Biochemist: This site mixes exposed hydrophobic side chains with loops rich in arginine and glutamate. How does an antibody cover the greasy parts while satisfying the charges? The target is an SH3 domain of human SH3 domain-binding protein 4.

Target sequence: SSLKFGKLLKTVVRQNKNHYLLEYKKGDGIALLSEERVRLRGQLWTKEWYIGYYQGRVGLVHTKNVLVVGR

Starting Fv, numbered sequentially along each chain: VH: EVQLVQSGAEVKKPGSSVKVSCKASGGSSRFHADSWVRQAPGQGLEWMGVIVSILRYKNYAQKFQGRVTITADESTSTAYMELSSLRSEDTAVYYCARSSLLPGDGTGFAYWGQGTLVTVSS VL: NFMLTQPHSVSESPGKTVTISCTRSSGSIGDYAVQWYQQRPGSAPTTVIYDNSKRPSGVPDRFSGSIDSSSNSASLTISGLKTEDEADYYCQSSDGMFDYDVFGGGTKLTVL

Folding the sequences together gives this model.
């Protein structure tokens, strides 16, 4: 399947090193491995994530921080 | 419906290594996490670690850090757990267990393999 | 790191109700989902409760789960006990998204 793309709406820098959570800069582009949203264990409440590829890393980006292109 | 089928029982000498496989069938979603859980005879369940292949992420329980390696081969839908420097107290049934990352699914271990008995004896 | 503490054993008569507790030693019970697994001798565990209180398809509604923030604990309640409910029961929770999963020590349920 083809990659989808998005525009990042916020800058995120993380104090705790969590290797699967992406750090990124507002305005940059991001490739999404799928438009499928994922929910992780221990996050029963509100956050959903895309799995993205950004600056050579695969990781999670909060869905609210991404404007998906072509929608 | 996902089915997890594990490799067969093994008898090992102290100091050696064992590698247990867990092959998934019946599911097509890439959005899953595979954990390994062991159970010594007469004892409870003990979580060993997890691999989330789509995130290129692994984590191990501190007790097993340095001795356990969890890997996956997406082309064969198979996860592996290797435990090195075996001791008699590593005698246990080893289970693979799968959870989903999808919002419509629960967060627990929804699918379990049948278990693999590893016996470590001189 | 945290622990989940369960009673070692509980027993009750057919038709009655039993509650199995699961107390979390640190962090809040409400921050991460609690699962309950049933294990019969010689078999792999199976889920009876997930995400605190939900039942998988095929699990009868006499199995219920709850959490209690004041005691920092979860409970599995089995009403209308049947002899086939005799098994070991484990609670499970986590401390982070994938960072660490913990099982309780297990509870042997005897149906007399």

Structural biologist: The structures are computed, and every effect on binding is a judgment from the predicted interface, not a measurement. Initially, heavy-chain F31, I54 and L55 gather around I51 on a target strand. CDR-H3 follows the target loop from E36 to R39, while light-chain D51 and D101 pair with target R39 and R41, respectively.

Biochemist: In the first round, does heavy-chain P103K + light-chain N52V + M97Q give better predicted affinity than the start?

Structural biologist: Yes, slightly better, making it the incumbent, the design we build on. Heavy-chain K103 adds a salt bridge to target E48 and a backbone hydrogen bond to R37, though it sits near that arginine's like charge. Light-chain Q97 trades some hydrophobic packing for hydrogen bonds to target N18 and Y20, while light-chain V52 has no stable contact. The contributions cannot be separated here.

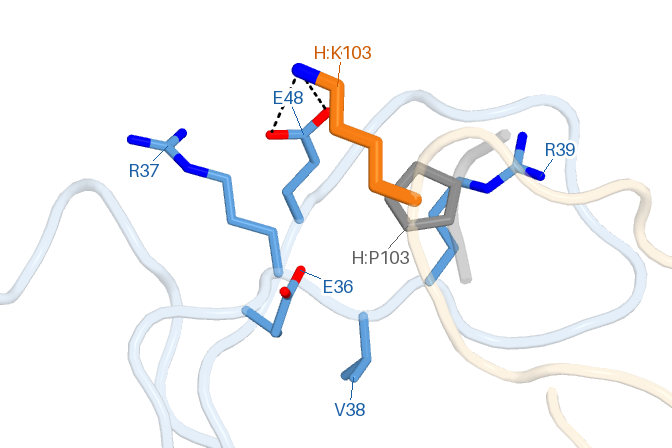
Heavy-chain P103K near target R37 and E48, with the old side chain gray, the new one orange and target residues blue. In every panel, a dashed line is a polar contact in that particular model; only those that persist from model to model count as bonds in the text.

Biochemist: Say we engineer in heavy-chain K103P + light-chain Q97M. Gain, loss, or no real change?

Structural biologist: No real change is predicted, so the incumbent stays. The proline gives up the salt bridge to target E48, while the methionine again lies against target Y20 and L21. The polar and nonpolar pairs appear comparable.

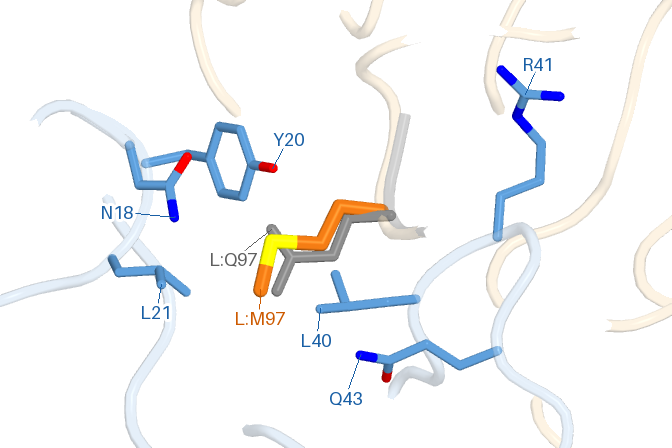
Light-chain Q97M beside target N18, Y20, L21 and L40.

Biochemist: Would heavy-chain K103Q alone be a gain or a loss?

Structural biologist: Neither, by prediction. Glutamine keeps the backbone bond to target R37 and rests against W45, but lacks the E48 salt bridge. That charge pair seems dispensable.

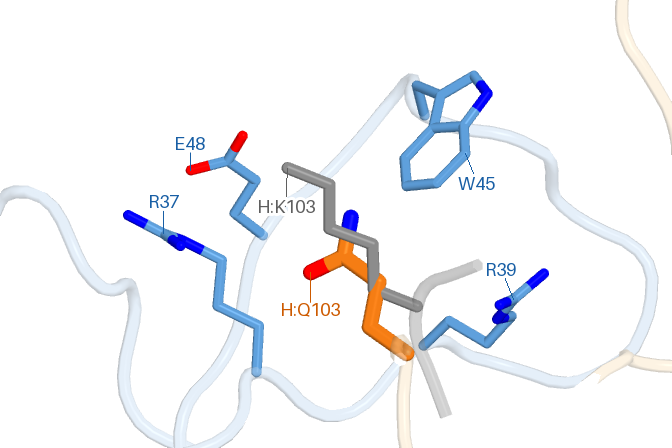
Heavy-chain K103Q with target R37, R39, W45 and E48.

Biochemist: Does heavy-chain V52I improve on the incumbent's predicted affinity?

Structural biologist: Yes, and it is carried forward. Valine at this CDR-H2 position has no consistent contact, whereas isoleucine just reaches target Y20 and R41. Nearby, heavy-chain V50 also settles against that arginine. The extra carbon plausibly fills a gap while preserving the branched shape.

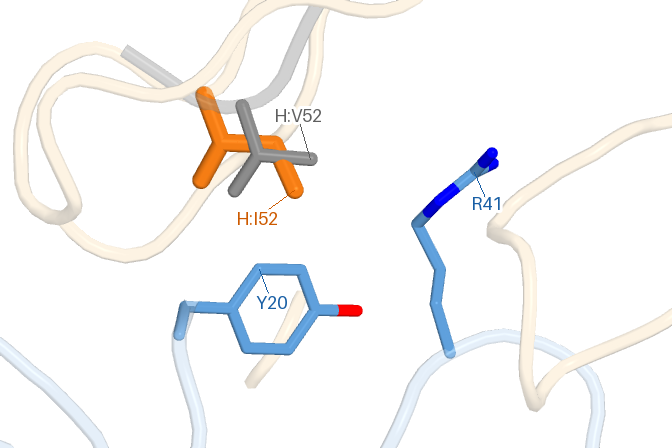
Heavy-chain V52I near target Y20 and R41.

Biochemist: Suppose we make heavy-chain L102V. Gain, loss, or little change?

Structural biologist: A predicted loss. Leucine in CDR-H3 lies against target E36, but valine only grazes E36, R37 and V38. The shorter side chain probably lacks the necessary reach.

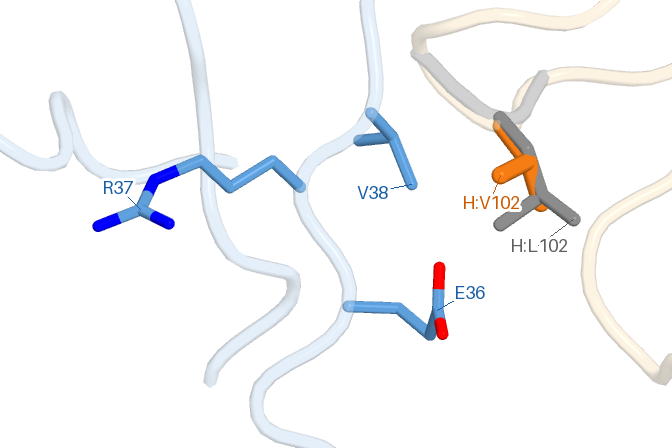
Heavy-chain L102V beside target E36, R37 and V38.

Biochemist: Would light-chain Y32Q + S94T help or hurt binding?

Structural biologist: It is predicted to help slightly, and both join the incumbent. Light-chain Q32, like the tyrosine, only skims the target loop around G42 and L44, and light-chain T94 touches G42 less than serine does. Light-chain F98 gains contacts with target Y20, L40 and G42, while light-chain D99 loses its hold on Y20 and R41. The benefit may be indirect; the contacts leave it unexplained.

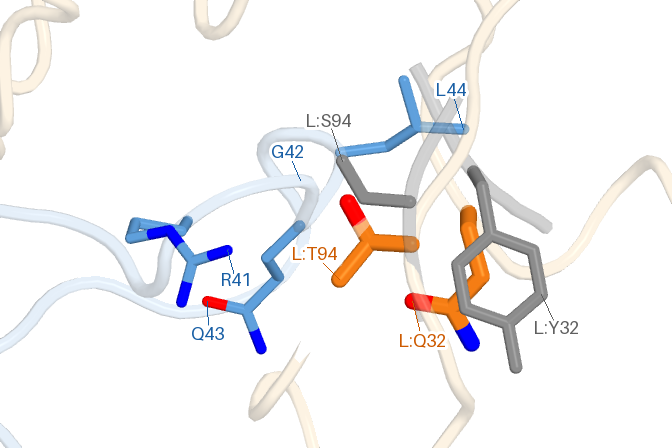
Light-chain Y32Q + S94T along target R41, G42, Q43 and L44.

Biochemist: Does light-chain V52N give better modelled affinity?

Structural biologist: No, about equal, so valine stays. In the incumbent this CDR-L2 valine rests on target L44, which asparagine hardly meets. That packing seems to count for little.

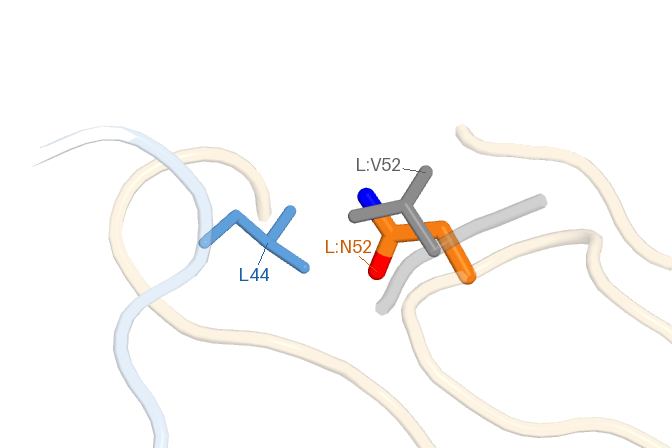
Light-chain V52N next to target L44.

Biochemist: Say we introduce light-chain Q32Y + Y100E. What happens to binding?

Structural biologist: No real change is expected. The restored tyrosine leans on target Q43, while the glutamate loses even the faint contact with target R41. Putting an acid near an arginine does not guarantee that they pair.

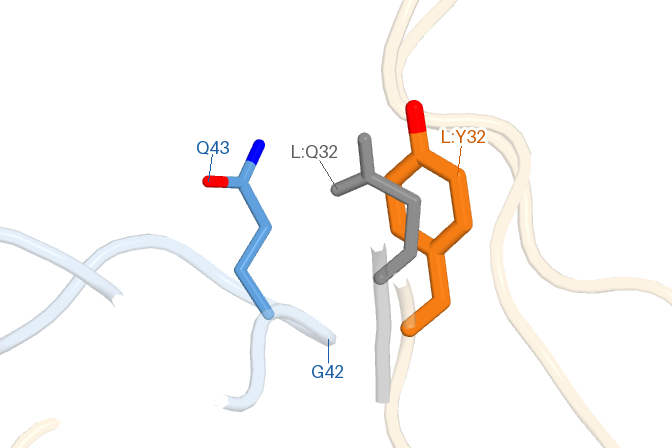
Light-chain Q32Y beside target G42 and Q43.

Biochemist: Would heavy-chain F31L + light-chain F98K be a gain or a loss?

Structural biologist: Neither, as modelled. The CDR-H1 phenylalanine spans target S34, E36, V38 and I51, whereas leucine retains only E36. The lysine loses the CDR-L3 ring's contacts altogether. New contacts from light-chain D51 and K54 to target W45 may compensate.

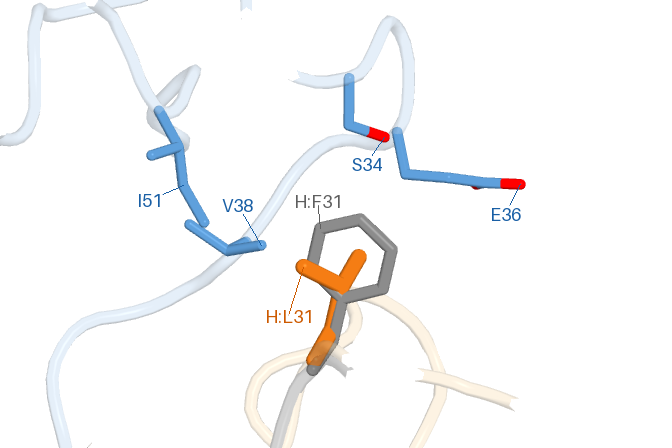
Heavy-chain F31L with target S34, E36, V38 and I51.

Biochemist: Does heavy-chain F31N + light-chain D101K raise predicted affinity?

Structural biologist: No, it is far poorer, and the antibody shifts on the target. Asparagine only brushes the patch that phenylalanine covers. Lysine removes the salt bridge to target R41 and puts a positive charge where its partner was. Either could be costly, and this round cannot apportion the damage.

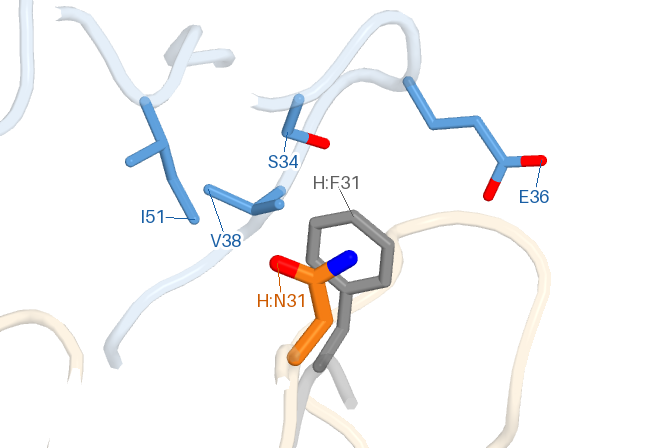
Heavy-chain F31N near target S34, E36, V38 and I51.

Biochemist: Suppose we use light-chain D51Y + V52I. Gain, loss, or no real change?

Structural biologist: No real change in computed binding. Tyrosine replaces the salt bridge to target R39 with a hydrogen bond and packing, and isoleucine covers target L44 as valine does. This arginine apparently accepts a neutral partner.

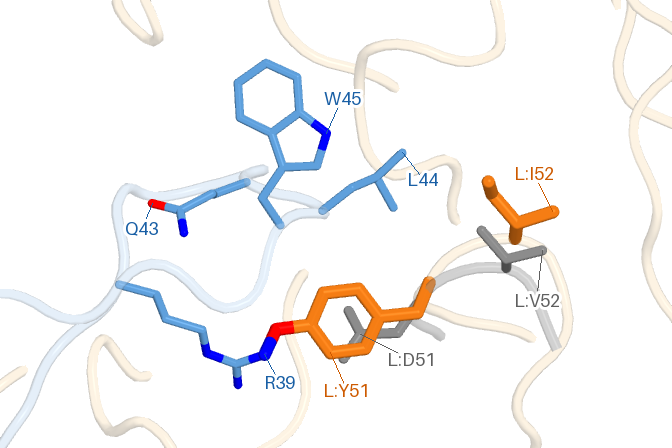
Light-chain D51Y + V52I beside target R39 and L44.

Biochemist: Would heavy-chain K103N + light-chain A33Y strengthen or weaken binding?

Structural biologist: Weaken it, in the prediction, and the binding orientation moves. Asparagine still hydrogen-bonds to target R37 and E48. Light-chain A33 nestles against target G42 and L44, with a backbone bond to G42; tyrosine gives that up for a hydrogen bond to R39. Since glutamine can replace the lysine, I suspect the tyrosine's bulk, though it is not tested alone.

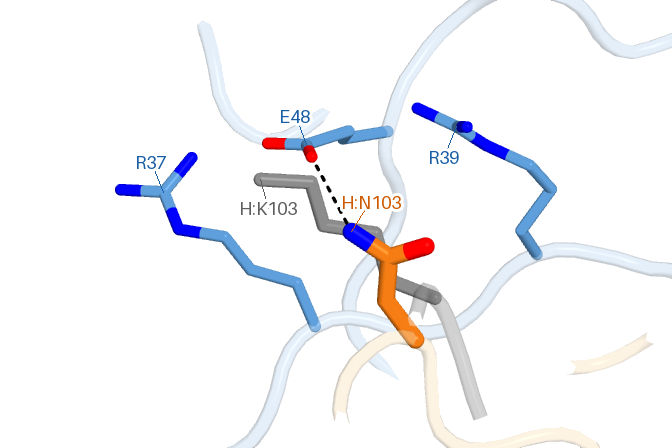
Heavy-chain K103N with target R37, R39 and E48.

Biochemist: Does heavy-chain K103V + D105E beat the incumbent's predicted affinity?

Structural biologist: No, it is about equal. Valine loses the salt bridge but keeps the backbone bond to target R37 and lies against V38 and E48. Glutamate preserves the aspartate's backbone hydrogen bond with target R39. Main-chain bonding may explain this tolerance.

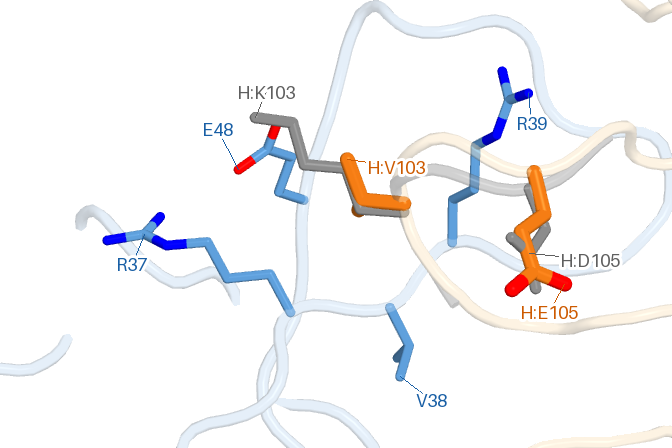
Heavy-chain K103V + D105E along target R37, V38, R39 and E48.

Biochemist: Say we engineer in heavy-chain L55Q + G104I. How does binding respond?

Structural biologist: With a large predicted loss. Heavy-chain L55 sits against target Y20, I51, G59 and L60, a largely nonpolar patch that glutamine scarcely engages. Isoleucine loses the glycine's faint touch on target W45 and could strain CDR-H3. Both may contribute.

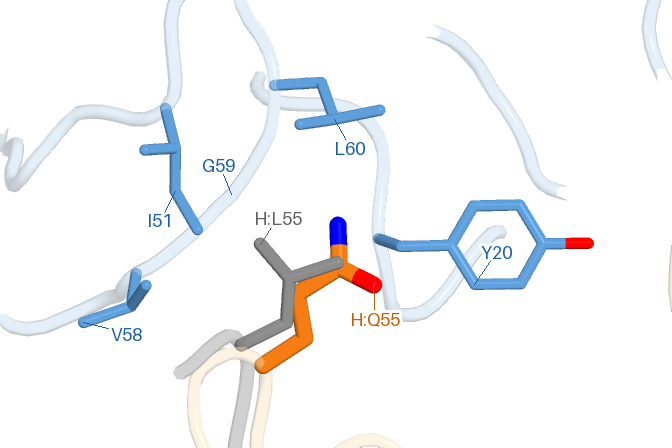
Heavy-chain L55Q near target Y20, I51, G59 and L60.

Biochemist: Would heavy-chain L55E + Y57N be a gain or a loss?

Structural biologist: A large loss is predicted. Glutamate leaves the leucine's patch and hydrogen-bonds to the backbone of target V58. Asparagine exchanges the tyrosine's packing against target H19 and Y20 for a bond to the H19 backbone. Both polar replacements of heavy-chain L55 accompany steep losses, suggesting that hydrophobic coverage matters, though neither is isolated.

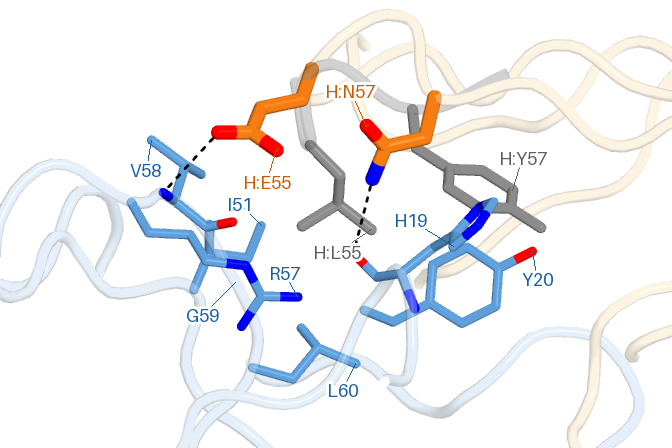
Heavy-chain L55E + Y57N with target H19, Y20, I51 and V58.

Biochemist: Does heavy-chain L102R + K103P give better predicted affinity?

Structural biologist: Yes, and it becomes the incumbent. Arginine forms a salt bridge with target E36, where leucine offers only packing. Proline surrenders the lysine's polar bonds but fits against target R37, V38 and E48. The new charge pair is an attractive explanation, although proline may also help by stiffening the loop.

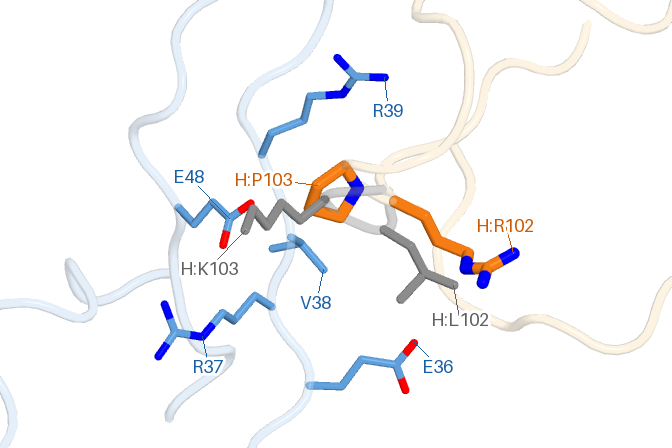
Heavy-chain L102R + K103P beside target E36, R37, V38 and E48.

Biochemist: Suppose we add light-chain A33S + Y100S. Gain, loss, or little change?

Structural biologist: Little change, as computed, so neither is kept. Light-chain S33 retains alanine's contacts with target G42 and L44 and adds a hydrogen bond to the G42 backbone. Light-chain S100, like the tyrosine, only grazes target R41. An extra hydrogen bond need not bring a net benefit.

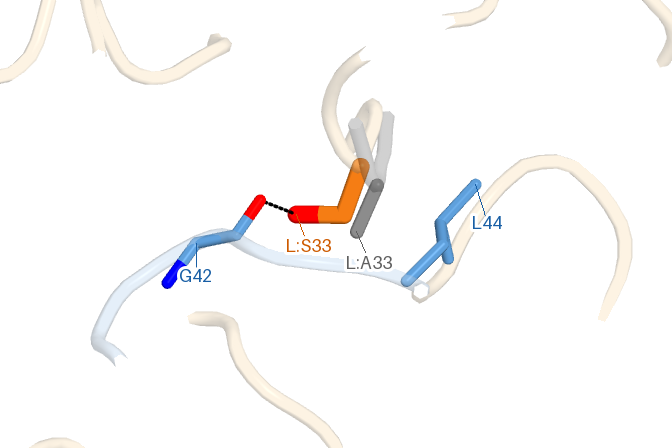
Light-chain A33S next to target G42 and L44.

Biochemist: Would heavy-chain P103G + light-chain D99S help or hurt?

Structural biologist: It is predicted to hurt, and the antibody sits differently. Glycine makes backbone bonds to target R37 and R39 but loses the proline's packing. Serine removes the incumbent's salt bridge from light-chain D99 to target R41, which also loses contact with heavy-chain A33, V50 and I52. A looser loop and a less enclosed arginine are both plausible causes.

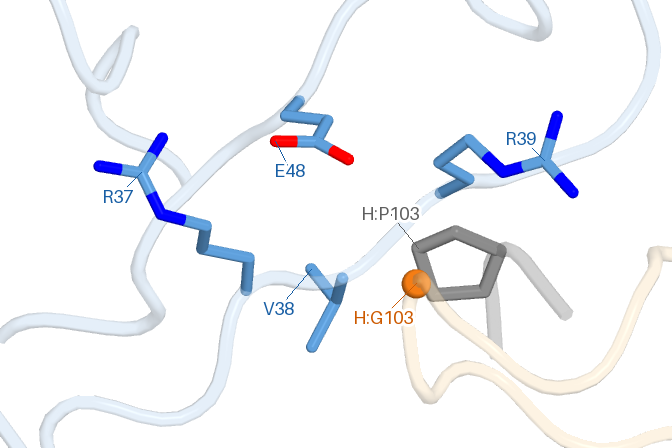
Heavy-chain P103G with target R37, V38, R39 and E48.

Biochemist: Does heavy-chain I52V + P103D improve modelled affinity?

Structural biologist: No, it is poorer. Valine gives up the isoleucine's packing against target Y20 and R41, reversing an earlier gain. Aspartate bonds to the backbones of target R37 and K47 but leaves V38 and E48, perhaps repelled by the glutamate. Its own cost is uncertain.

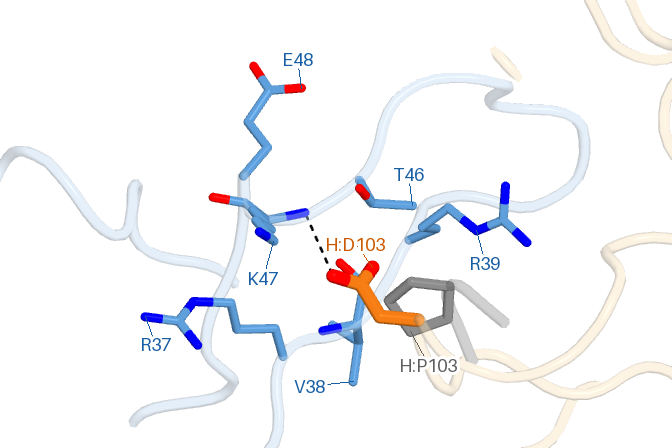
Heavy-chain P103D near target R37, T46, K47 and E48.

Biochemist: Which design ranks best overall?

Structural biologist: The one carrying heavy-chain V52I + L102R and light-chain Y32Q + N52V + S94T + M97Q, with heavy-chain P103 as at the start. Its predicted binding is far better than the starting design's, and its interface is modelled with confidence.

Its sequence: VH: EVQLVQSGAEVKKPGSSVKVSCKASGGSSRFHADSWVRQAPGQGLEWMGVIISILRYKNYAQKFQGRVTITADESTSTAYMELSSLRSEDTAVYYCARSSLRPGDGTGFAYWGQGTLVTVSS VL: NFMLTQPHSVSESPGKTVTISCTRSSGSIGDQAVQWYQQRPGSAPTTVIYDVSKRPSGVPDRFSGSIDSSSNSASLTISGLKTEDEADYYCQSTDGQFDYDVFGGGTKLTVL

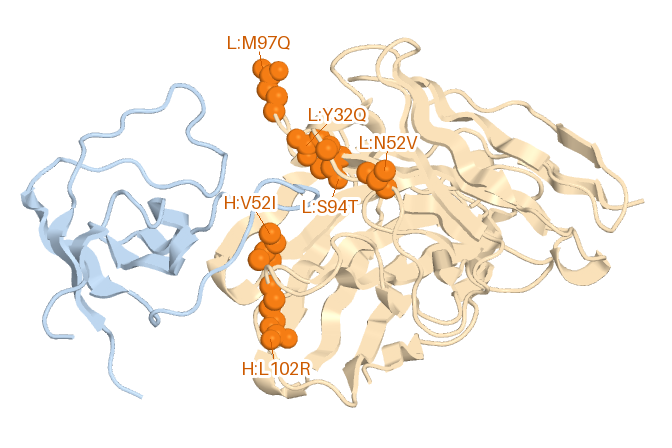
The final complex, with the target pale blue, the binder pale orange and side chains that differ from the start as orange spheres.

Biochemist: What does this target want from a binder?

Structural biologist: The predictions favor hydrophobic cover over target Y20, I51 and L60, centered on heavy-chain L55 and flanked by heavy-chain F31, I54 and Y57. They favor enclosing target R41, with heavy-chain I52 supplying packing and light-chain D99 and D101 supplying negative charge. In CDR-H3, they favor a long side chain at 102, best seen as arginine paired with target E36 alongside proline at 103. Heavy-chain 103 also accepts lysine, glutamine or valine, while light-chain 33 seems best kept small beside target G42.

They argue against shortening heavy-chain 52 or 102 to valine. Less certainly, because these substitutions come in pairs, avoid polar residues at heavy-chain 55, asparagine at heavy-chain 31 or 57, glycine or aspartate at heavy-chain 103, bulk at heavy-chain 104 or light-chain 33, and removing or reversing the charges that meet target R41.